Designing a nanobody against an acyl carrier protein

The site on this Micrococcales acyl carrier protein posed a problem of mixed chemistry. Its loops carried aspartates and glutamates around a proline, while the adjoining helical surface set hydrophobic side chains among amides and further acids. A binder had to cover the nonpolar parts while making up for the water it stripped from the polar ones.

Target sequence: MDDGRLRETVLRVLGEVAPEVDVSDVDPGEDLREQFDLDSMDILNLAIGLFQATGVEIPEKDYRQIVTVDGCVDYLARTAGSS

Starting nanobody (VHH) sequence: QVQLQESGGGLVQAGGSLRLSCAAAGRTDLIHRMGWFRQAPGKEREFVGTMTLSNGRTYYADSVKGRFIISRDNAKNTVYLQMNSLKPEDTAVYYCAAFVVDLAIRTVGWYWGQGTQVTVSS

Modelled complex:
């Protein structure tokens, strides 16, 4: 589990969910909803896309943990590595 | 399953206008966004613009802002791309695209039409 590979996956999925976003300009620590005027549906779609890409389930109760790129990477690394 | 059918492409002189249409069929209840991508020869497919179907909000690539307008009909199964002030660099195959969210099988993704050629001559 390489954080760099997870970050690339997160950015790819973000660009699929919200093609209006220039993922090269993303601030990884800032809230995606504020940076790019995304809404709760976009966060839902991001969670589903990350599940498709990684197999990691992200239940709705955890969506506030994935509102930043860093948050997505941390969630995936923590959840995929736990056992 | 979603099927998309584009129409309205053709040859136009620079400065001219074209209107593309896209009709959606099948599981249209699963479509959250509709819009347009384009691919010029030798280039990757690029985003042109989308509309979120629930609220009509639109987003455009910087290269087309102010010149291209996305609209839809009352049934919300057809979207249009009004392309004004066309430039030779707008020459591309234009693909209608639908962003489909299927909660039952937990997938998201874009579905693509067959493409329609737009050629802008100088």
């Amino acid at each position: 589990m390489d954080d760099g590979r997870l970050r690339e996956t997160v950015l790819r999925v973000l660009g699929e969910v919200a093609p209006e976003v220039d993922v090269s300009d993303v601030d990884p620590g800032e809230d995606l909803r504020e940076q790019f005027d995304l809404d709760s549906m976009d966060i839902l779609n991001l969670a589903i896309g990350l599940f498709q890409a990684t197999g990691v389930e992200i239940p709705e109760k955890d969506y506030r943990q994935i509102v930043t790129v860093d948050g997505c990477v941390d969630y995936l690394a923590r959840t995929a590595g736990s056992s | 399953q979603v099927q998309l059918q584009e129409s309205g492409g053709g040859l136009v002189q620079a400065g001219g206008s074209l209107r593309l249409s896209c009709a959606a069929a099948g599981r249209t209840d699963l479509i959250h966004r509709m819009g347009w991508f384009r691919q010029a020869p030798g280039k990757e497919r690029e985003f042109v613009g989308t509309m979120t179907l629930s609220n009509g909000r639109t987003y455009y690539a910087d290269s087309v802002k102010g010149r291209f307008i996305i609209s839809r009909d009352n049934a919300k199964n057809t979207v249009y791309l009004q392309m004004n002030s066309l430039k030779p660099e707008d020459t591309a195959v234009y693909y209608c695209a639908a962003f489909v969210v299927d909660l039952a099988i937990r997938t998201v993704g874009w579905y693509w039409g067959q493409g329609t050629q737009v050629t802008v001559s100088s």

All structures here were predicted, and every change in binding was computed rather than measured. Residues are numbered sequentially along each chain, without an antibody numbering scheme.

In the starting model, the binder's CDR1 placed H32 against target M41, and its R33 formed salt bridges with target E20 and D42. In CDR2, R57 paired with target D37 and Y59 lay against target E20. Framework residues F37 and F47 covered target P19, with F47 also reaching E20. From CDR3, F99, R106, T107 and V108 met the target's helices, while W110 rested on target P19 and hydrogen-bonded to the backbone of target E16. Each round applied one or two replacements to the binder that was then the running best.

1. T107V, in CDR3, was predicted to diminish binding. The threonine had rested against target Q52, whereas the valine only grazed target I48 and Q52. Valine is nearly the same shape, with a methyl in place of the hydroxyl, and the looser contact did not by itself explain the loss. The starting design remained the running best.

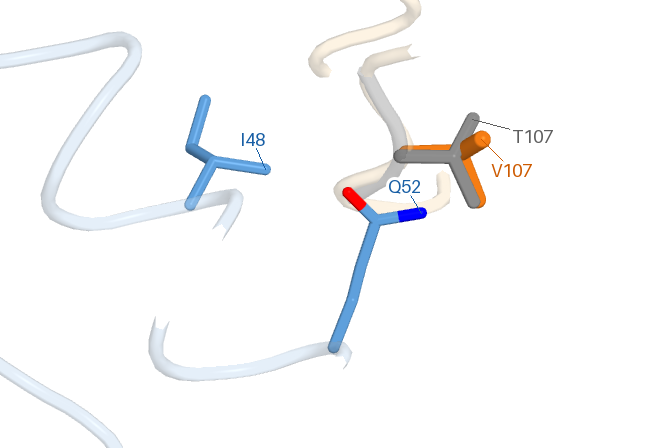
T107V beside target I48 and Q52, with the old side chain in gray, the new one in orange and target residues in blue. These views use one predicted model apiece and draw its polar contacts as dashes; the discussion ignores those that don't recur across predictions.

2. Y59N, in CDR2, left predicted affinity about the same. The smaller asparagine still lay against target E20, and nearby the binder's R57 switched its salt bridge from target D37 to D39. An aromatic ring therefore seemed unnecessary for this contact. The replacement was not kept.

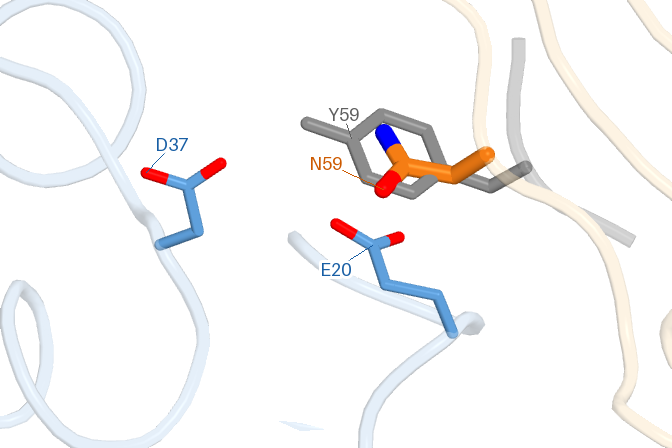
Y59N with target E20 and D37.

3. With H32Y, in CDR1, predicted affinity increased. The histidine had simply leaned on target M41; the tyrosine preserved that contact and added hydrogen bonds to target D39 and D42. Tyrosine reaches farther and ends in a hydroxyl that can donate to a carboxylate, although the gain could have owed as much to removing histidine as to those bonds. This design became the running best.

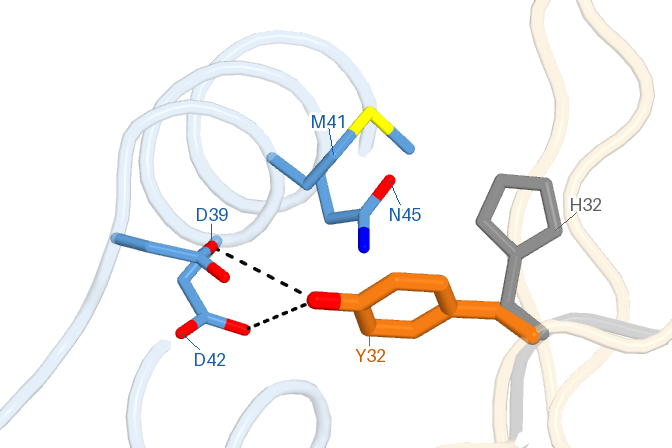
H32Y with target D39, M41, D42 and N45.

4. Y32A in CDR1 and Y59F in CDR2 were together predicted to be tolerated, with no clear change. The alanine gave up the tyrosine's contacts with target D39, M41 and D42, while the phenylalanine stayed against target E20. Binder R33 lost its salt bridge to target D42 and gained a hydrogen bond to the backbone of target V17. Either the Y32 contacts were worth less than they appeared, or the other changes compensated. The running best retained both tyrosines.

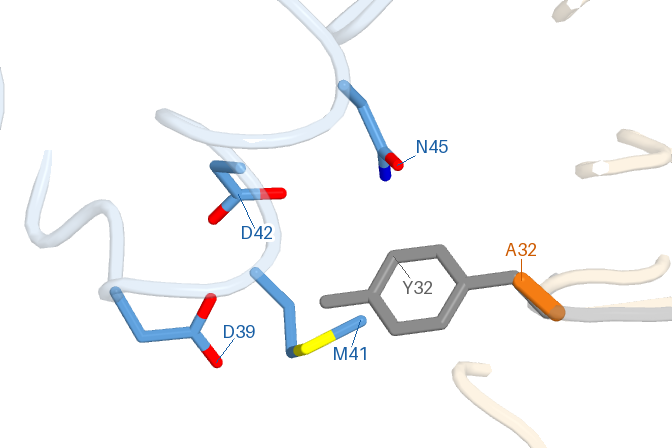
Y32A with target D39, M41, D42 and N45.

5. T107S, in CDR3, made no appreciable difference to predicted binding. In the running best the threonine now only brushed target I48 and Q52, and serine did likewise. The threonine's methyl group apparently contributed little, and the replacement was set aside.

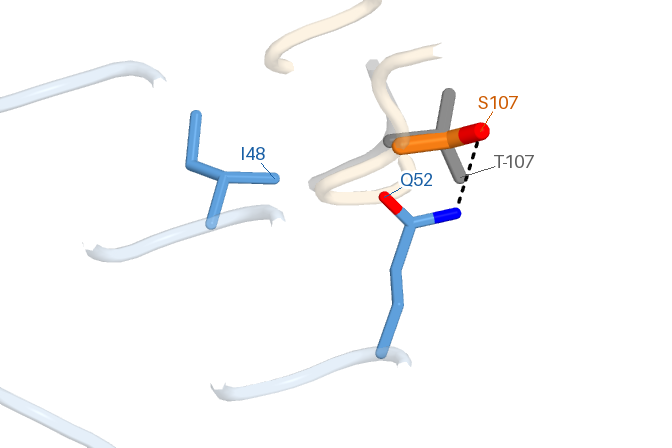
T107S beside target I48 and Q52.

6. R33L, in CDR1, was predicted to be severely damaging. The arginine had bridged target E20 and D42, and with leucine the binder could no longer be placed reliably on the target. Leucine is shorter and uncharged, so it presumably could neither span these acids nor offset their charge. R33 was retained.

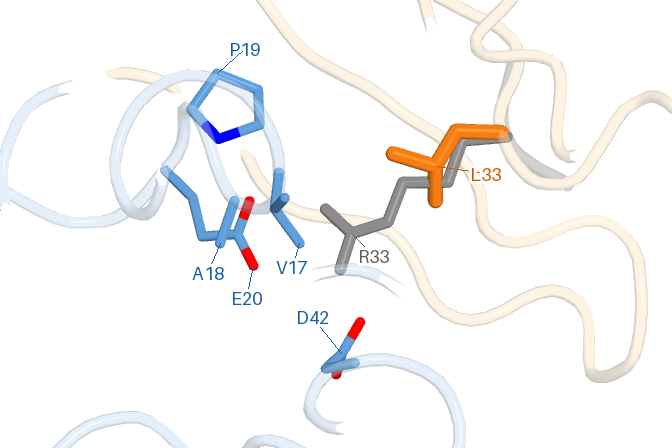
R33L, laid onto the earlier design's pose, with target V17, A18, P19, E20 and D42.

7. The CDR3 pair V101T and R106P was predicted to boost binding. The valine had made only glancing contact with target N45 and I48, whereas the threonine hydrogen-bonded to N45. The proline surrendered the arginine's salt bridge to target E57 but stayed against target F51 and also covered I48. Binder T107 gained a hydrogen bond to target Q52. A hydroxyl facing an amide and a compact ring facing hydrophobic residues were both plausible matches, and proline may have stiffened the loop, but neither replacement was tested alone. Both were carried forward.

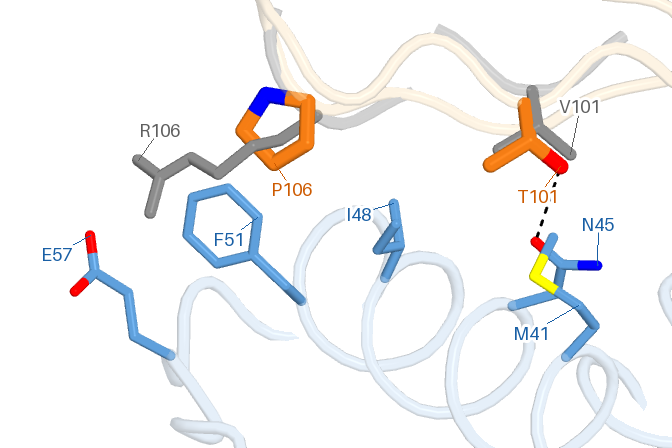
R106P and V101T with target M41, N45, I48, F51 and E57.

8. Predicted affinity held roughly steady with T107F, in CDR3. The hydrogen bond to target Q52 disappeared and the ring merely skimmed target I48 and Q52, while binder T101 picked up a contact with target M41. That so large a residue was accommodated suggested a position at the edge of the interface. The running best kept its threonine.

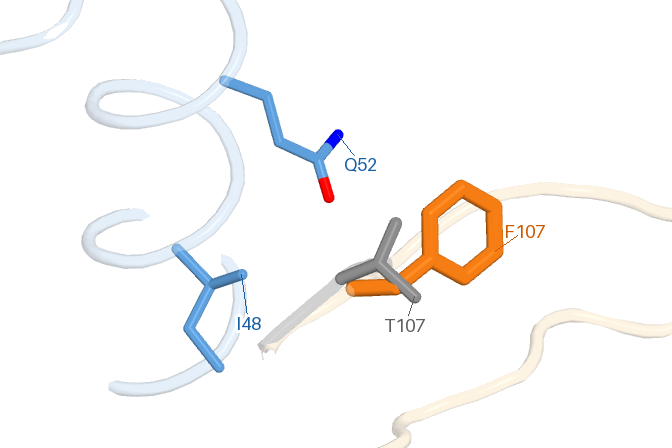
T107F beside target I48 and Q52.

9. R33H, in CDR1, decreased predicted affinity. The salt bridges to target E20 and D42 gave way to faint contacts with target V17 and D42. Binder Y32 also lost its hydrogen bond to target D42, although binder R57 settled against target D37. Histidine is polar but short and mostly neutral, which again pointed to a need for arginine's reach and charge. The replacement was discarded.

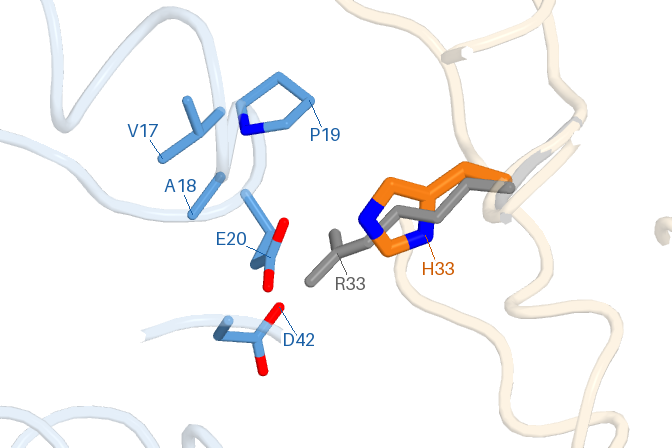
R33H with target V17, A18, P19, E20 and D42.

10. Combining R33W in CDR1 with F99T in CDR3 was predicted to diminish binding greatly. The original residues had supplied the salt bridges to target E20 and D42 and a ring against target V17 and N45, and the variant yielded no dependable model of the complex. Losing the arginine might have been enough, given the earlier rounds, so the cost of F99T could not be separated. Neither was kept.

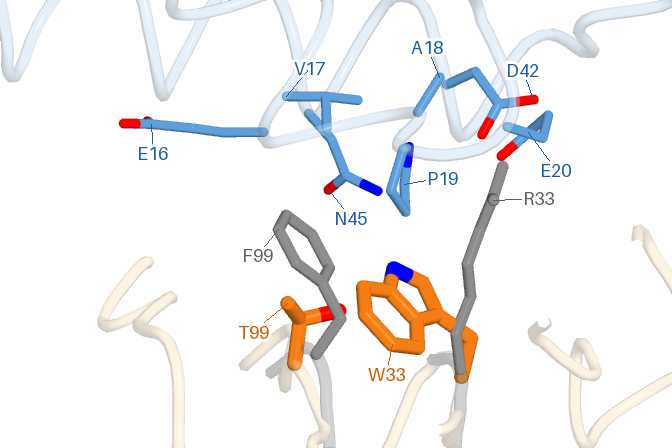
R33W and F99T, superimposed on the earlier design's pose, with target V17, E20, D42 and N45.

11. Predicted affinity decreased sharply when Y59R in CDR2 was paired with W110Y in CDR3. The arginine stayed against target E20, adding a salt bridge to it and a hydrogen bond to the backbone of target D37. The new tyrosine, like the tryptophan, bonded to the backbone of target E16 and covered target P19, and it also leaned on E16. These contacts did not explain the loss. Burying a new charge or shrinking the aromatic surface might have been costly, but neither replacement was isolated, and both were dropped.

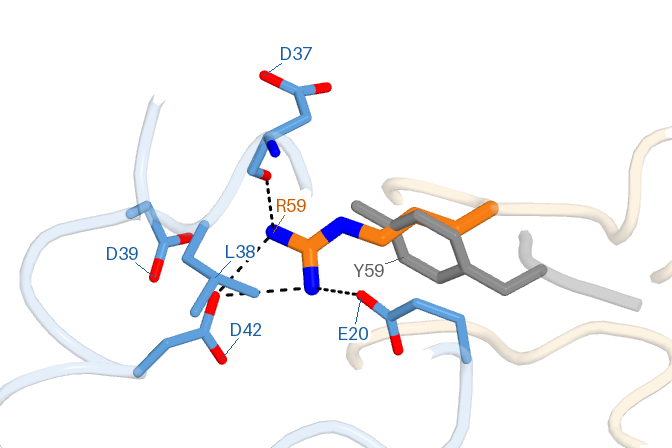
Y59R with target E20, D37, L38, D39 and D42.

12. The adjacent CDR1 replacements Y32R and R33P were predicted to be highly damaging. The original pair had engaged target E20, D39, M41 and D42, whereas the variant had no trustworthy binding orientation. An arginine one position earlier evidently did not rescue the loss of R33, at least beside a proline, which may itself have distorted the backbone. The running best was unchanged.

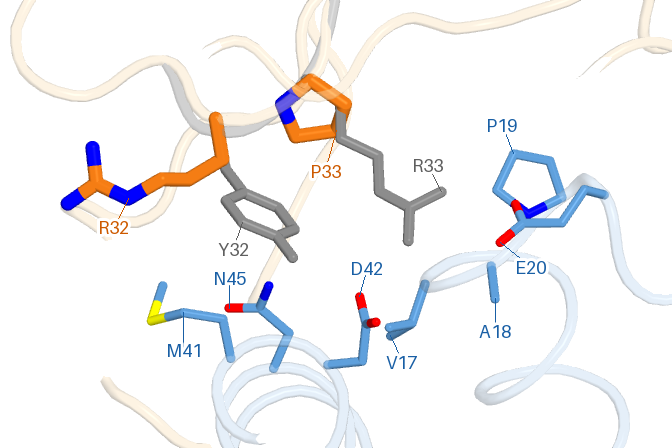
Y32R and R33P, laid onto the earlier design's pose, with target E20, M41, D42 and N45.

13. F99R, in CDR3, caused a large decrease in predicted affinity. The phenylalanine had sat against target V17 and N45, and with arginine the arrangement of the complex became uncertain. The likely difficulty was placing a strongly hydrated charge where a nonpolar ring had met uncharged residues, however acidic the target was overall. F99 stayed.

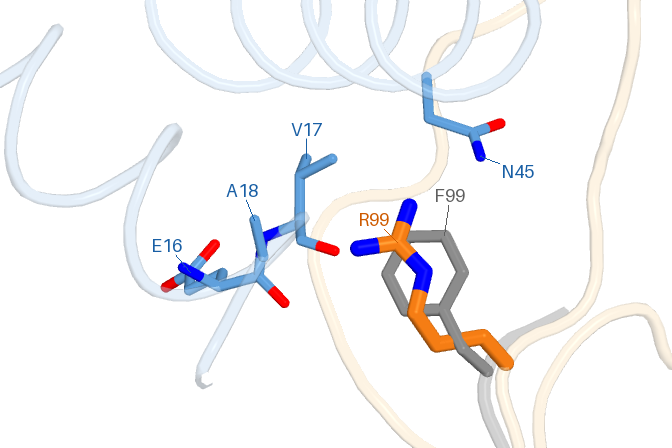
F99R, superimposed on the earlier design's pose, with target E16, V17, A18 and N45.

14. T52K, in CDR2, was predicted to be advantageous. The threonine had made no persistent contact, but the lysine formed salt bridges with target D39 and D42 and a hydrogen bond to the backbone of target D37. Around it, binder R33 gained a hydrogen bond to the backbone of target V17 and a contact with A18, binder Y59 bonded to target D37, and binder Y32 lost its bond to target D42. A long, positively charged side chain appeared to reach an acidic cluster that threonine could not. This became the running best.

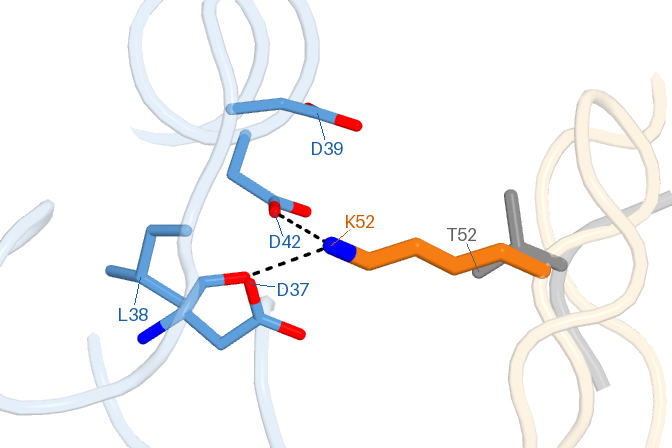
T52K with target D37, L38, D39 and D42.

15. K52M, at the same CDR2 position, was predicted to diminish binding. Methionine only grazed target D39, forfeiting the salt bridges to target D39 and D42 and the bond to the D37 backbone. Because it has much of lysine's length without the ammonium group, the comparison suggested that the charged tip was what mattered. The lysine was retained.

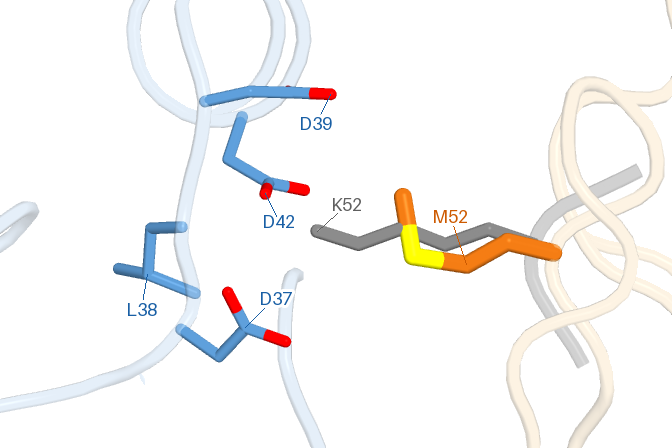
K52M with target D37, L38, D39 and D42.

16. G109N, in CDR3, was predicted to be tolerated, without benefit. Neither residue made lasting contact with the target. Binder T107 lost its hydrogen bond to target Q52, another sign that this bond was probably dispensable. The glycine remained.

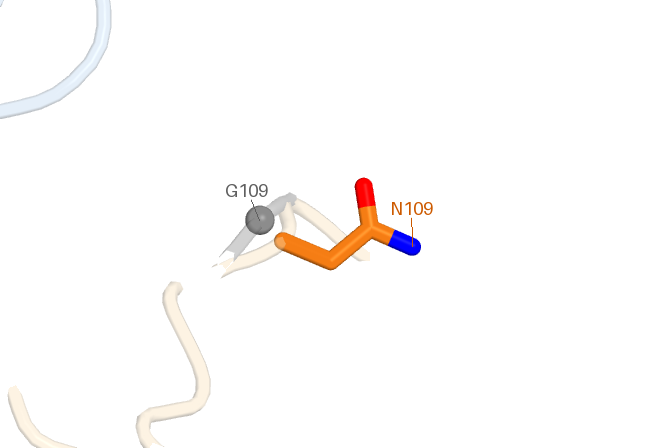
G109N, with no target residue close enough to be drawn.

17. Predicted binding was essentially unchanged by R57K, in CDR2. Lysine reproduced the arginine's salt bridge to target D37, so either flexible cation seemed to serve. The running best kept the arginine.

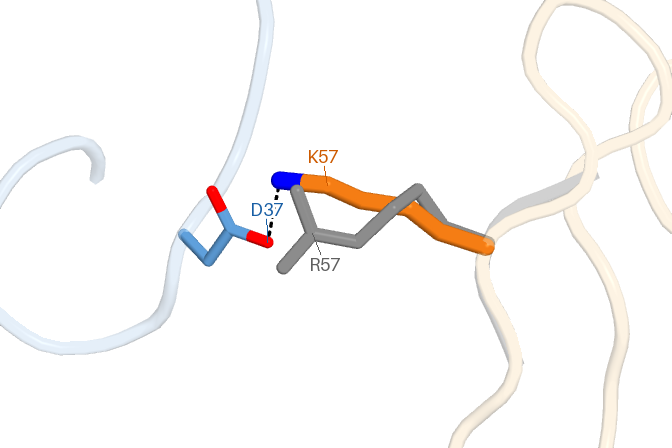
R57K with target D37.

18. With T50F, in CDR2, predicted affinity decreased. The threonine had scarcely reached target E20, whereas the phenylalanine pressed against target P19 and E20. The added contact did not pay, perhaps because the ring crowded a patch already covered by binder F47 or screened the glutamate from water. The replacement was not adopted.

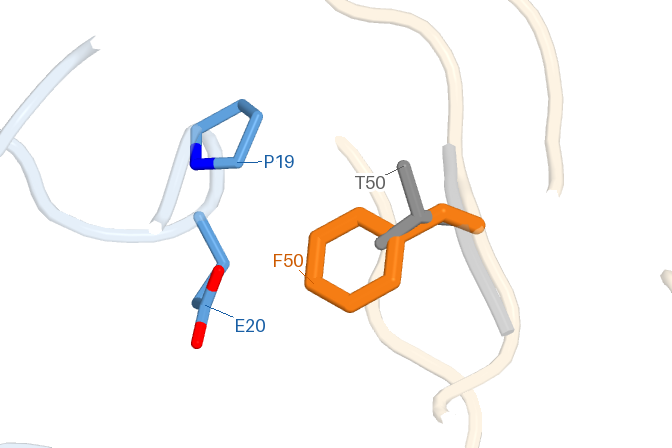
T50F with target P19 and E20.

The best design overall was the one from round 14, carrying H32Y, T52K, V101T and R106P. Its predicted affinity was far higher than that of the start, and its interface was modelled with confidence.

Final sequence: QVQLQESGGGLVQAGGSLRLSCAAAGRTDLIYRMGWFRQAPGKEREFVGTMKLSNGRTYYADSVKGRFIISRDNAKNTVYLQMNSLKPEDTAVYYCAAFVTDLAIPTVGWYWGQGTQVTVSS

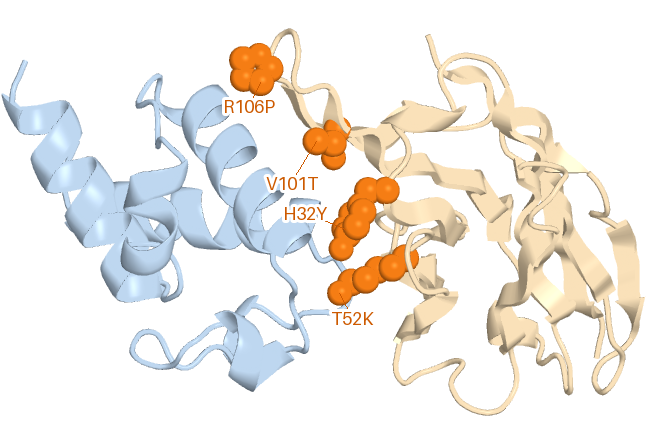
The whole final complex, with the target in pale blue, the binder in pale orange and the side chains that differ from the start as orange spheres.

Taken together, the predictions favored long, positively charged side chains placed directly opposite the target's acids: binder R33 facing E20 and D42, binder K52 facing D39 and D42, and arginine or lysine at binder position 57 facing D37. Tyrosine was preferred to histidine at binder position 32, although its hydrogen bonds were not shown to be essential.

Elsewhere, they favored nonpolar cover and small polar partners. Binder F99 suited target V17 and N45, and binder T101 and P106, as a pair, suited the helical surface at target N45, I48 and F51. Binder F37, F47 and W110 surrounded target P19, while binder L103 lay on target L44 and binder V108 on target N45 and I48, though none of these was tested alone. Binder positions 59, 107 and 109 accepted some replacements without gain.

The predictions argued against removing the charge from binder position 33 or 52, putting arginine at 99, phenylalanine at 50 or valine at 107, and combining Y59R with W110Y.